The target is the DNA-binding transcriptional regulator YbjK from Crossiella.

Target sequence: MSNEQPTRREAIADAAIEVLAEHGSRGLTHRAVDAKAGIAAGSTSYYFRTRLALLEAAQARVAQRQLALMTAFAAAEPKSALELAQLITGNMHAIRADPTLTIAMMELTLEAVRRPELRPGVAEARNLFVDWQDRMLRAIGGPDPSPDLTQLLASLGTGMVVELLSLGDAAPAAFFDAEAQARNFHRLLGNY

Starting minibinder sequence: MRLRFRRRSSRPLDPDEAAELAREFMRLVADGADPDEAVLVYFDIQYRLTGSPGFPEYYDRVR

This is the structural model for those sequences.
């Protein structure tokens, strides 16, 4: 990394993330990103000529920020199903408190349905999360997880996050109940 | 190309410091007595690892 703050490209991608979260993919324009970043008109288009390039930049930055967070939280090394569930429910509280990165991820995921060019980035980010899950499940002393099971758990995690935000106050209390989550690990995985 | 964005003044976390903050987050979550402090530690980690503009501006957005 350079000896300074985030690169100009990274700062523009962060502004794109904020535009996506505040205004959706329809609001993602080069001009909106320039204004959000506080930079001269035309600056974003100099770095990311097309809207697709801007979407790809935002997607890569979301993945970069998520990987950094996952790496830090893996280092906490939960030692039991309950401790892992506590990490997950704490993460739910944090996402609810500032949903910016998560909303941008959801917007980009929907864009990938219509834009095949974005699908490899969605797959890559998902594989990083699956690898993180596998590491966590091993750390809490479970059997070697089947690849199919870790794939299903990644899909369930995505669904929980979508519902956490889309349901607002109606989100299931279980999303914040670490004991219930730990019991569900035992039921779904059979050996914890 | 020269960087022109407003810079955060905190130093980057090294891996051991990130792990210690992540353990503090885990401890605060497990304790459950101060969920707001757990969230603040979460965003301190996010800000210091990624340079995201979240930590001070987050409070302005939740008013």
């Amino acid at each position: 990394m350079s000896n300074e703050q985030p690169t100009r490209r990274e700062a523009i991608a962060d502004a794109a993330i904020e535009v996506l979260a505040e205004h959706g993919s329809r609001g993602l324009t080069h001009r909106a990103v320039d204004a959000k970043a506080g930079i001269a008109a035309g600056s974003t288009s100099y770095y990311f000529r097309t809207r697709l390039a801007l979407l790809e930049a935002a997607q890569a930055r979301v993945a970069q920020r998520q990987l950094a967070l996952m790496t830090a939280f893996a280092a906490a090394e939960p030692k039991s199903a309950l401790e892992l569930a506590q990490l997950i429910t704490g993460n739910m509280h944090a996402i609810r408190a500032d949903p910016t990165l998560t909303i941008a991820m959801m917007e980009l995921t929907l864009e990938a349905v219509r834009r095949p060019e974005l699908r490899p980035g969605v797959a890559e980010a998902r594989n990083l999360f699956v690898d993180w899950q596998d590491r966590m499940l091993r750390a809490i002393g479970g059997p070697d997880p089947s690849p199919d099971l870790t794939q299903l758990l990644a899909s369930l995690g995505t669904g929980m996050v979508v519902e956490l935000l889309s349901l607002g106050d109606a989100a299931p209390a279980a999303f914040f109940d670490a004991e219930a989550q730990a019991r569900n690990f035992h039921r779904l995985l059979g050996n914890y | 190309m020269r960087l022109r964005f407003r810079r955060r003044s905190s130093r980057p976390l090294d891996p051991d410091e990130a792990a210690e903050l992540a353990r503090e987050f885990m401890r605060l979550v497990a304790d459950g007595a101060d969920p707001d402090e757990a969230v603040l530690v979460y965003f301190d980690i996010q800000y210091r690892l990624t340079g995201s503009p979240g930590f001070p501006e987050y409070y302005d957005r939740v008013r």

All structures and outcomes here are computed predictions, and none has been confirmed by experiment.

## Variant 1

Four binder mutations come together: phenylalanine 5 to tyrosine, phenylalanine 43 to lysine, serine 52 to tyrosine and tyrosine 58 to lysine. The variant is predicted to be a far weaker binder than the starting design, which remains the running best.

Originally, the binder's Phe43 in helix 2 rests against target Ala94 and Asp98, and its Tyr58 in helix 3 against target Ala97 and Asp98. In the binder's loops, Ser52 meets target Arg65, while Phe5 has no stable partner. The variant cannot be placed reliably, so its contacts are unknown. Trading aromatic rings for charged lysines plausibly removes useful packing, but no mutation can be singled out.

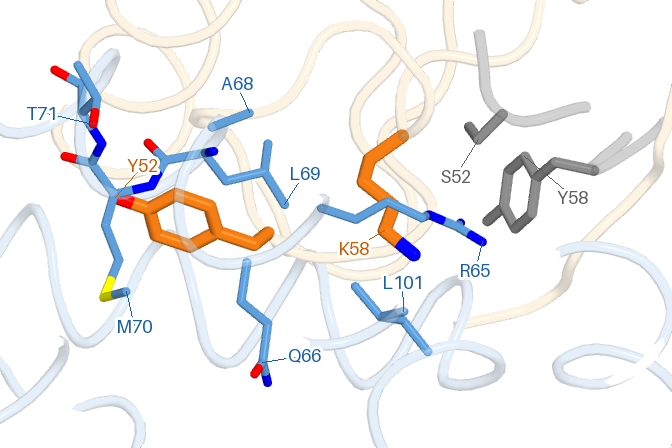
Serine 52 to tyrosine and tyrosine 58 to lysine, laid onto the earlier pose, with old side chains gray, new ones orange and target residues, including Arg65, Leu69 and Leu101, blue. Each close-up shows one of several predicted models, with close polar atoms joined by dashes; the description keeps to bonds found in a majority of the models.

## Variant 2

For this binder, mutating serine 10 to threonine is predicted to be roughly binding-neutral. Neither side chain makes lasting contact with the target from this loop, so the added methyl group appears to have little to act on. Elsewhere, binder Met26 loses contact with target Pro78. Serine stays.

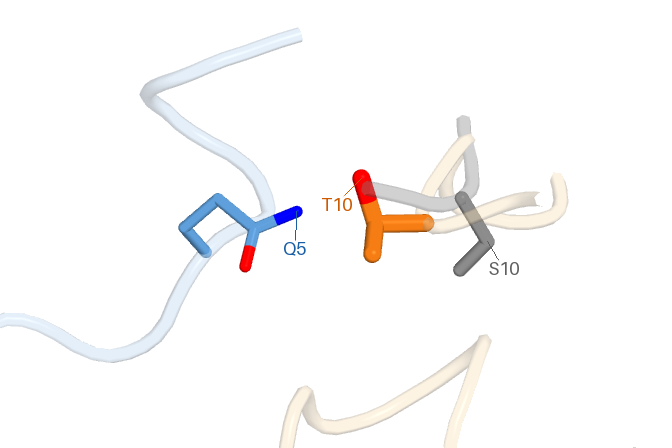
Serine 10 to threonine, with target Gln5.

## Variant 3

Mutating arginine 7 to tyrosine, alanine 19 to leucine and tyrosine 58 to glutamate reduces the predicted affinity, and the set is dropped.

Binder Arg7 is a loop residue without a consistent partner, whereas Ala19 in helix 1 sits against target Ala75. Leucine might crowd that spot, and glutamate at position 58 would bring a negative charge toward target Asp98. Both ideas are conjecture, since the variant has no dependable modelled position.

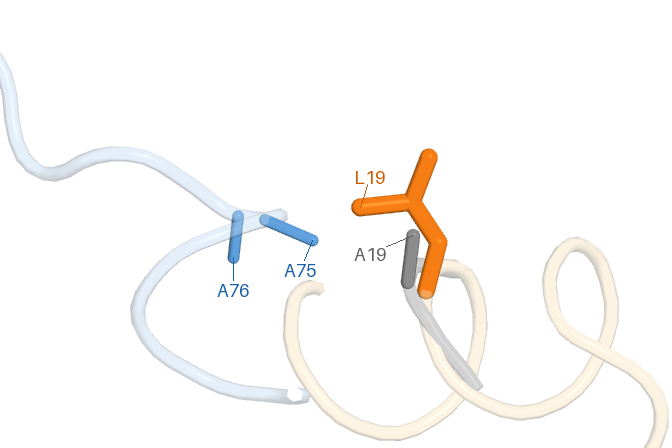
Alanine 19 to leucine, with target Ala75 and Ala76.

## Variant 4

The variant combining arginine 7 to glutamine, tyrosine 42 to tryptophan and arginine 61 to valine is modelled as a much weaker binder than the running best, and is discarded.

Binder Tyr42, in helix 2, nestles among target Phe73, Asn91 and Ala94 and hydrogen-bonds to that asparagine. Of the binder's mutated arginines, only Arg61 so much as grazes the target, at Glu18. Tryptophan is bulkier than tyrosine and lacks its hydroxyl, making it the natural suspect, although it is not tested alone and the new contacts cannot be determined.

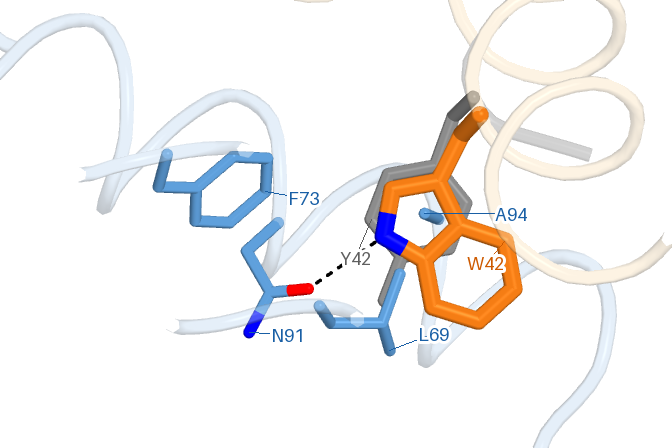
Tyrosine 42 to tryptophan, with target Leu69, Phe73, Asn91 and Ala94.

## Variant 5

Mutating phenylalanine 5 to tryptophan has essentially no effect on computed binding. This loop position makes no sustained target contact with either ring, so the extra surface apparently goes unused. The starting design remains the running best.

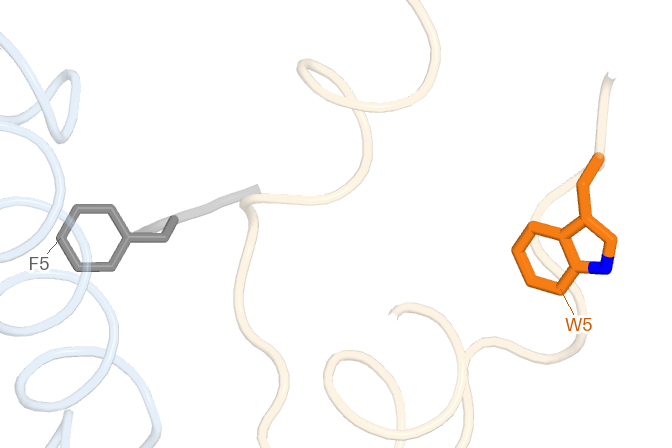
Phenylalanine 5 to tryptophan, with the old binder laid onto the new pose and no target residue near enough to draw.

## Variant 6

For the binder in complex with the target, alanine 38 to isoleucine is predicted to be an affinity-enhancing change, and the variant becomes the running best.

Alanine at this helix 2 position has no regular partner, but isoleucine reaches target His93. Nearby, binder Val29 shifts from target Gly90 to Thr89, and farther off binder Tyr58 loses target Asp98. Because the mutation stands alone, the gain belongs to it, probably because the larger hydrophobic side chain fills space beside the histidine ring.

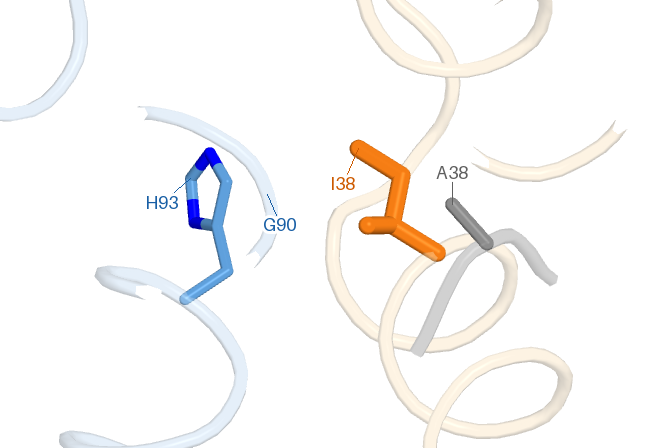
Alanine 38 to isoleucine, with target Gly90 and His93.

## Variant 7

With arginine 6 to methionine, valine 29 to arginine and valine 39 to isoleucine, the variant is expected to bind far more weakly than the running best, and is not kept.

Binder Arg6 lies in a loop with no fixed partner, but both valines are in the interface: Val29 against target Gln86 and Thr89, and Val39 against target His93 and Ala97. No trustworthy arrangement emerges for the variant. A long, charged arginine may fit poorly where a compact valine sat, and even isoleucine's extra carbon could cause crowding.

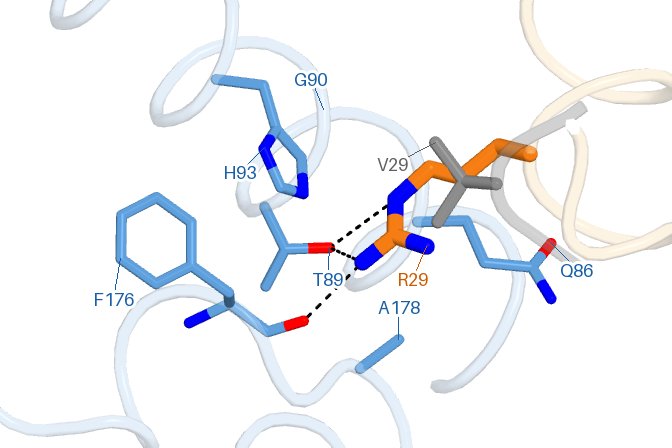
Valine 29 to arginine, with target residues including Gln86, Thr89, Gly90 and His93.

## Variant 8

Together, alanine 18 to methionine, glutamine 46 to glutamate, tyrosine 47 to glycine and glutamate 57 to arginine are predicted to help binding. All four join Ile38 in the running best.

In helix 1, Met18 keeps alanine's contact with target Ala72 and extends to Thr71. In helix 2, Glu46 still lies against target Leu69 but turns a hydrogen bond with target Arg65 into a salt bridge. Position 47 only skims the target's N-terminal loop, before and after. In helix 3, where glutamate had no steady partner, Arg57 forms salt bridges with target Glu18 and Asp98 and a hydrogen bond with Thr100.

Better charge matching is an attractive explanation, but these mutations are not separated, and surrounding contacts also move: binder Ala22 trades target Phe73 for Ala72, and binder Val39 gains target Ala94.

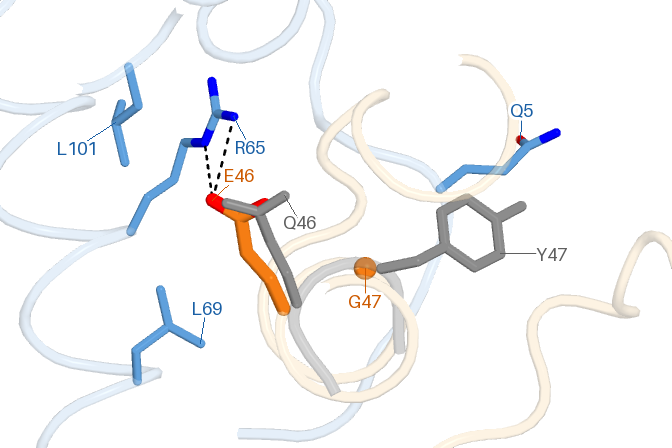
Glutamine 46 to glutamate and tyrosine 47 to glycine, with target Gln5, Arg65, Leu69 and Leu101.

## Variant 9

Mutating alanine 30 to glycine, proline 35 to glutamate and glycine 54 to alanine enhances the modelled affinity, giving a new running best.

Binder Pro35, in helix 2, simply leans on target His93. Glutamate preserves that contact, hydrogen-bonds to the histidine and forms a salt bridge with target Arg96. Binder Gly30 retains only a trace of alanine's contact with target Gln86, and Ala54 in helix 3 begins to brush target Arg65 and Asp98. Binder Met26 exchanges target Gln86 for Pro78. The new polar interactions may drive the gain, which comes even though binder Arg57 now approaches the like-charged target Arg65.

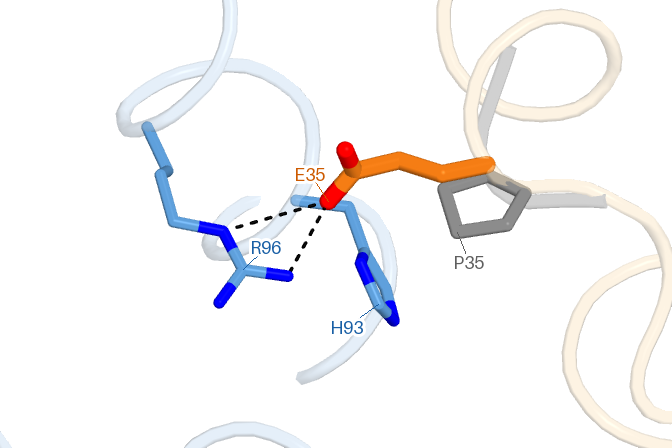
Proline 35 to glutamate, with target His93 and Arg96.

## Variant 10

The variant carrying arginine 8 to alanine, serine 10 to threonine and arginine 11 to alanine is about level with the running best in predicted binding, and is not adopted.

None of the original loop residues engages the target consistently. Afterward, binder Thr10 and Ala11 just reach target Glu4, and binder Arg23 gains a salt bridge with target Glu77. An added salt bridge thus need not mean a better design.

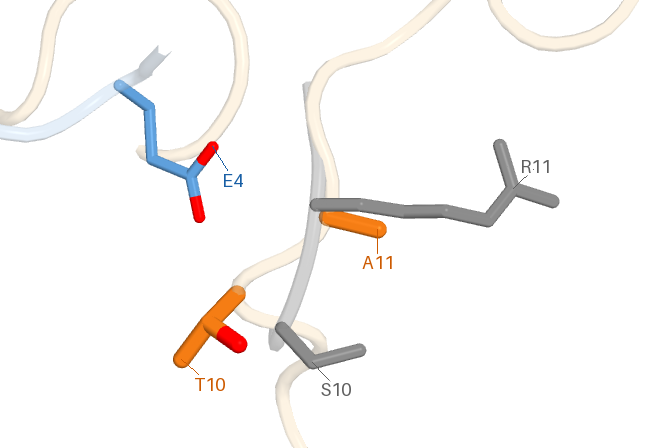
Serine 10 to threonine and arginine 11 to alanine, with target Glu4.

## Variant 11

Combining arginine 8 to glutamine, phenylalanine 25 to tyrosine and glutamate 46 to arginine greatly hinders predicted binding, so the running best stands.

Binder position 8 stays out of the interface. In helix 1, Tyr25 keeps phenylalanine's contacts with target Phe73, Leu87 and Gly90 and adds hydrogen bonds to the backbone of Gly90 and Asn91. Binder Arg46 pairs with target Asp98, but puts a positive charge beside target Arg65, where glutamate made a salt bridge. Binder Met18, Ala22 and Val39 also lose some packing. Charge repulsion is a likely cost, and burying a hydroxyl in a largely nonpolar site may be another.

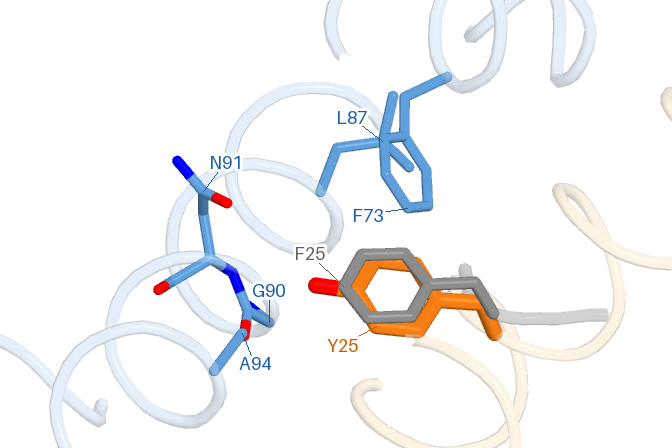
Phenylalanine 25 to tyrosine, with target Phe73, Leu87, Gly90, Asn91 and Ala94.

## Variant 12

Methionine 18 to alanine, valine 29 to leucine, glycine 30 to arginine and arginine 57 to proline together reduce the computed affinity sharply, and none is carried forward.

Binder Ala18 no longer reaches target Thr71 or Ala72. Binder Pro57 gives up the salt bridges to target Glu18 and Asp98 and, lacking a backbone amide hydrogen, may disturb helix 3. Binder Leu29 meets target Gln86 and Leu87 instead of Gln86 and Thr89, while binder Arg30 pairs with target Glu83. These additions apparently cannot offset the losses, which extend along helix 1 to Ala19, Ala22 and Arg23.

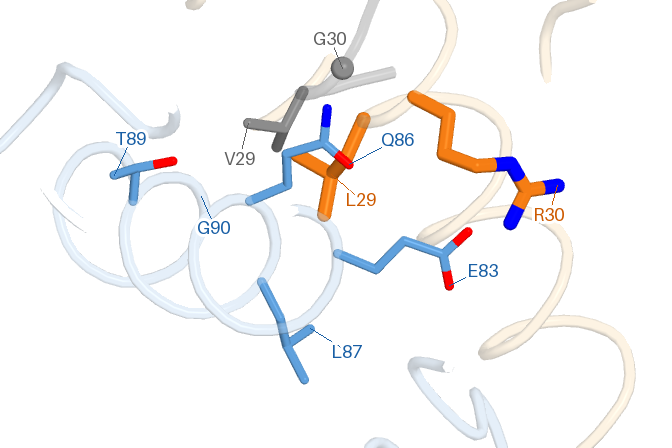
Valine 29 to leucine and glycine 30 to arginine, with target residues including Glu83, Gln86, Leu87 and Thr89.

## Variant 13

Serine 10 to threonine, now tried alone on the running best, gives a variant that is scarcely different in predicted binding. Threonine this time settles against target Glu4, which serine does not, but this peripheral contact between loops seems to be worth little. Serine is retained.

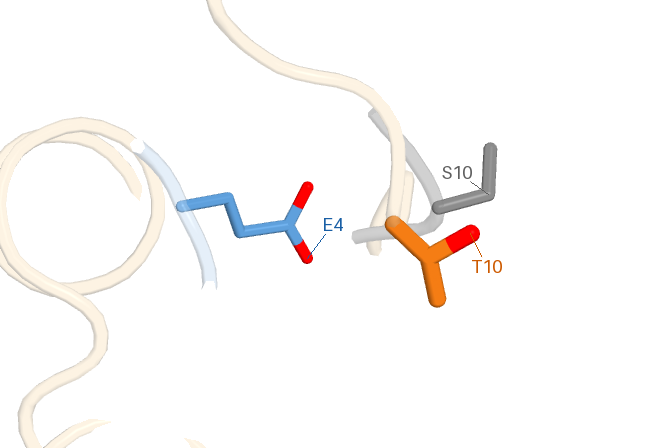
Serine 10 to threonine, with target Glu4.

## Variant 14

Mutating phenylalanine 25 to leucine, methionine 26 to arginine, isoleucine 45 to phenylalanine and glutamate 46 to leucine is expected to hinder binding severely. The running best is unchanged.

Binder Phe25 and Met26 jointly cover a largely nonpolar patch, with the methionine spanning target Ala76, Pro78, Glu83 and Leu87. The mutations remove the ring and introduce a charge there. They also take away target Arg65's acidic partner and enlarge binder Ile45, which only lightly touches target Leu69 and Ala72. Any of these could contribute, and the variant's placement is too uncertain to say which.

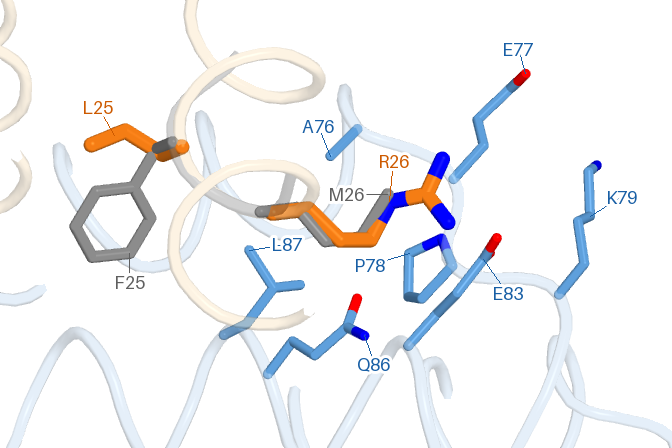
Methionine 26 to arginine and phenylalanine 25 to leucine, laid onto the earlier pose, with target residues including Ala76, Pro78, Glu83 and Leu87.

## Variant 15

Reverting glycine 30 to alanine is modelled as a roughly affinity-neutral change, so glycine stays. The restored methyl group rests on target Gln86 again, and binder Met26 switches back from target Pro78 to Gln86. Since either small residue serves, the gain in variant 9 more likely comes from binder Glu35, Ala54 or both.

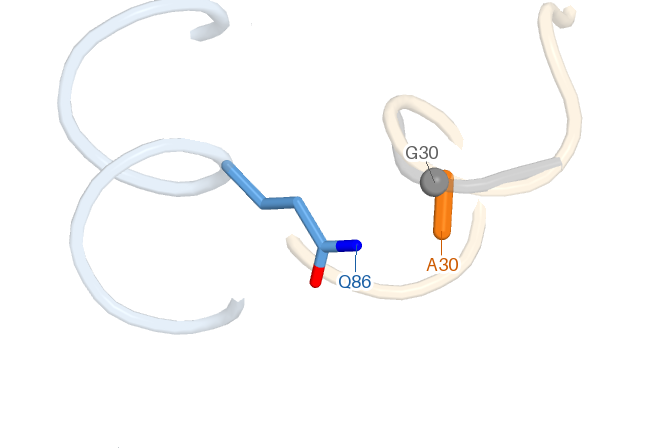
Glycine 30 to alanine, with target Gln86.

## Variant 16

The alanine 22 to methionine variant is predicted to be a weaker binder than the running best, and is set aside.

Alanine in helix 1 fits against target Ala72 and Ala76. Methionine keeps both and adds target Phe73, but binder Met18 moves from target Thr71 to Ala75, and binder Met26 from target Pro78 to Gln86. The longer side chain may wedge into a place where the helices already meet closely, gaining contact at the expense of overall fit.

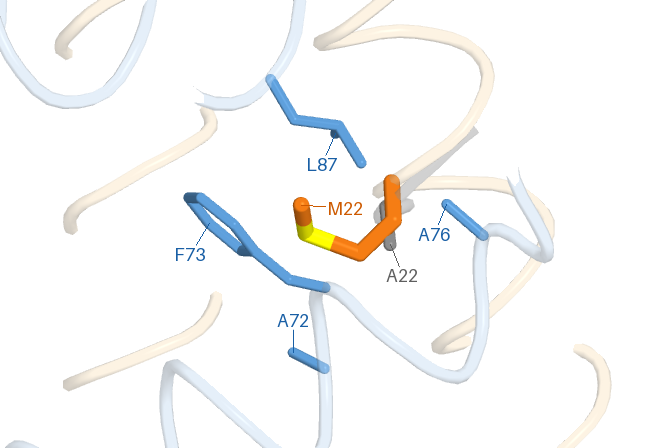
Alanine 22 to methionine, with target Ala72, Phe73, Ala76 and Leu87.

## The resulting design

The overall best is variant 9, which accumulates the mutations of variants 6, 8 and 9. It has a confidently modelled interface and is predicted to bind far better than the starting design.

Final sequence: MRLRFRRRSSRPLDPDEMAELAREFMRLVGDGADEDEIVLVYFDIEGRLTGSPAFPRYYDRVR

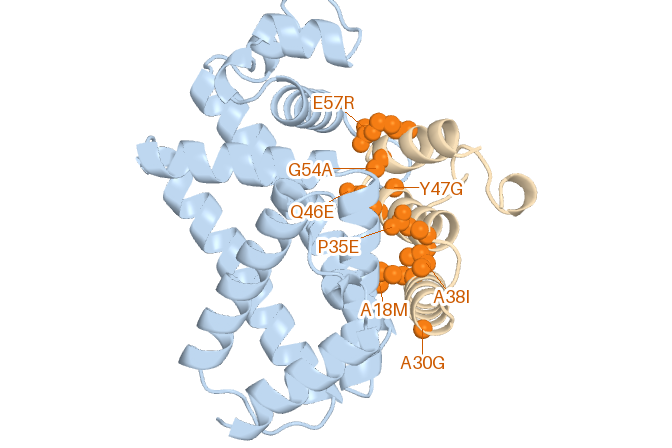
The whole final complex, with the target pale blue, the binder pale orange and side chains that differ from the start as orange spheres.

Against this target, the predictions favor a closely fitted hydrophobic center. Binder Phe25 and Met26 cover the region around target Phe73 and Leu87, binder Tyr42 supplies a ring and a hydrogen bond to target Asn91, and binder Phe43 and Tyr58 lie along target Ala94 to Asp98. Binder Ile38, against target His93, is the only gain traced to a single mutation. Alanine is preferred to methionine at binder position 22, and the best design keeps compact residues at 19, 29 and 39, with a longer methionine at 18.

Around that center, they favor complementary charges: binder Glu46 for target Arg65, binder Glu35 for target His93 and Arg96, and binder Arg57 for target Glu18 and Asp98. Mutations tried at binder loop positions 5, 8, 10 and 11 offer little. On the less certain evidence of combined mutations, the predictions argue against charging the hydrophobic contact positions, altering the rings at 25 and 42, placing a positive residue at 46 or putting proline at 57.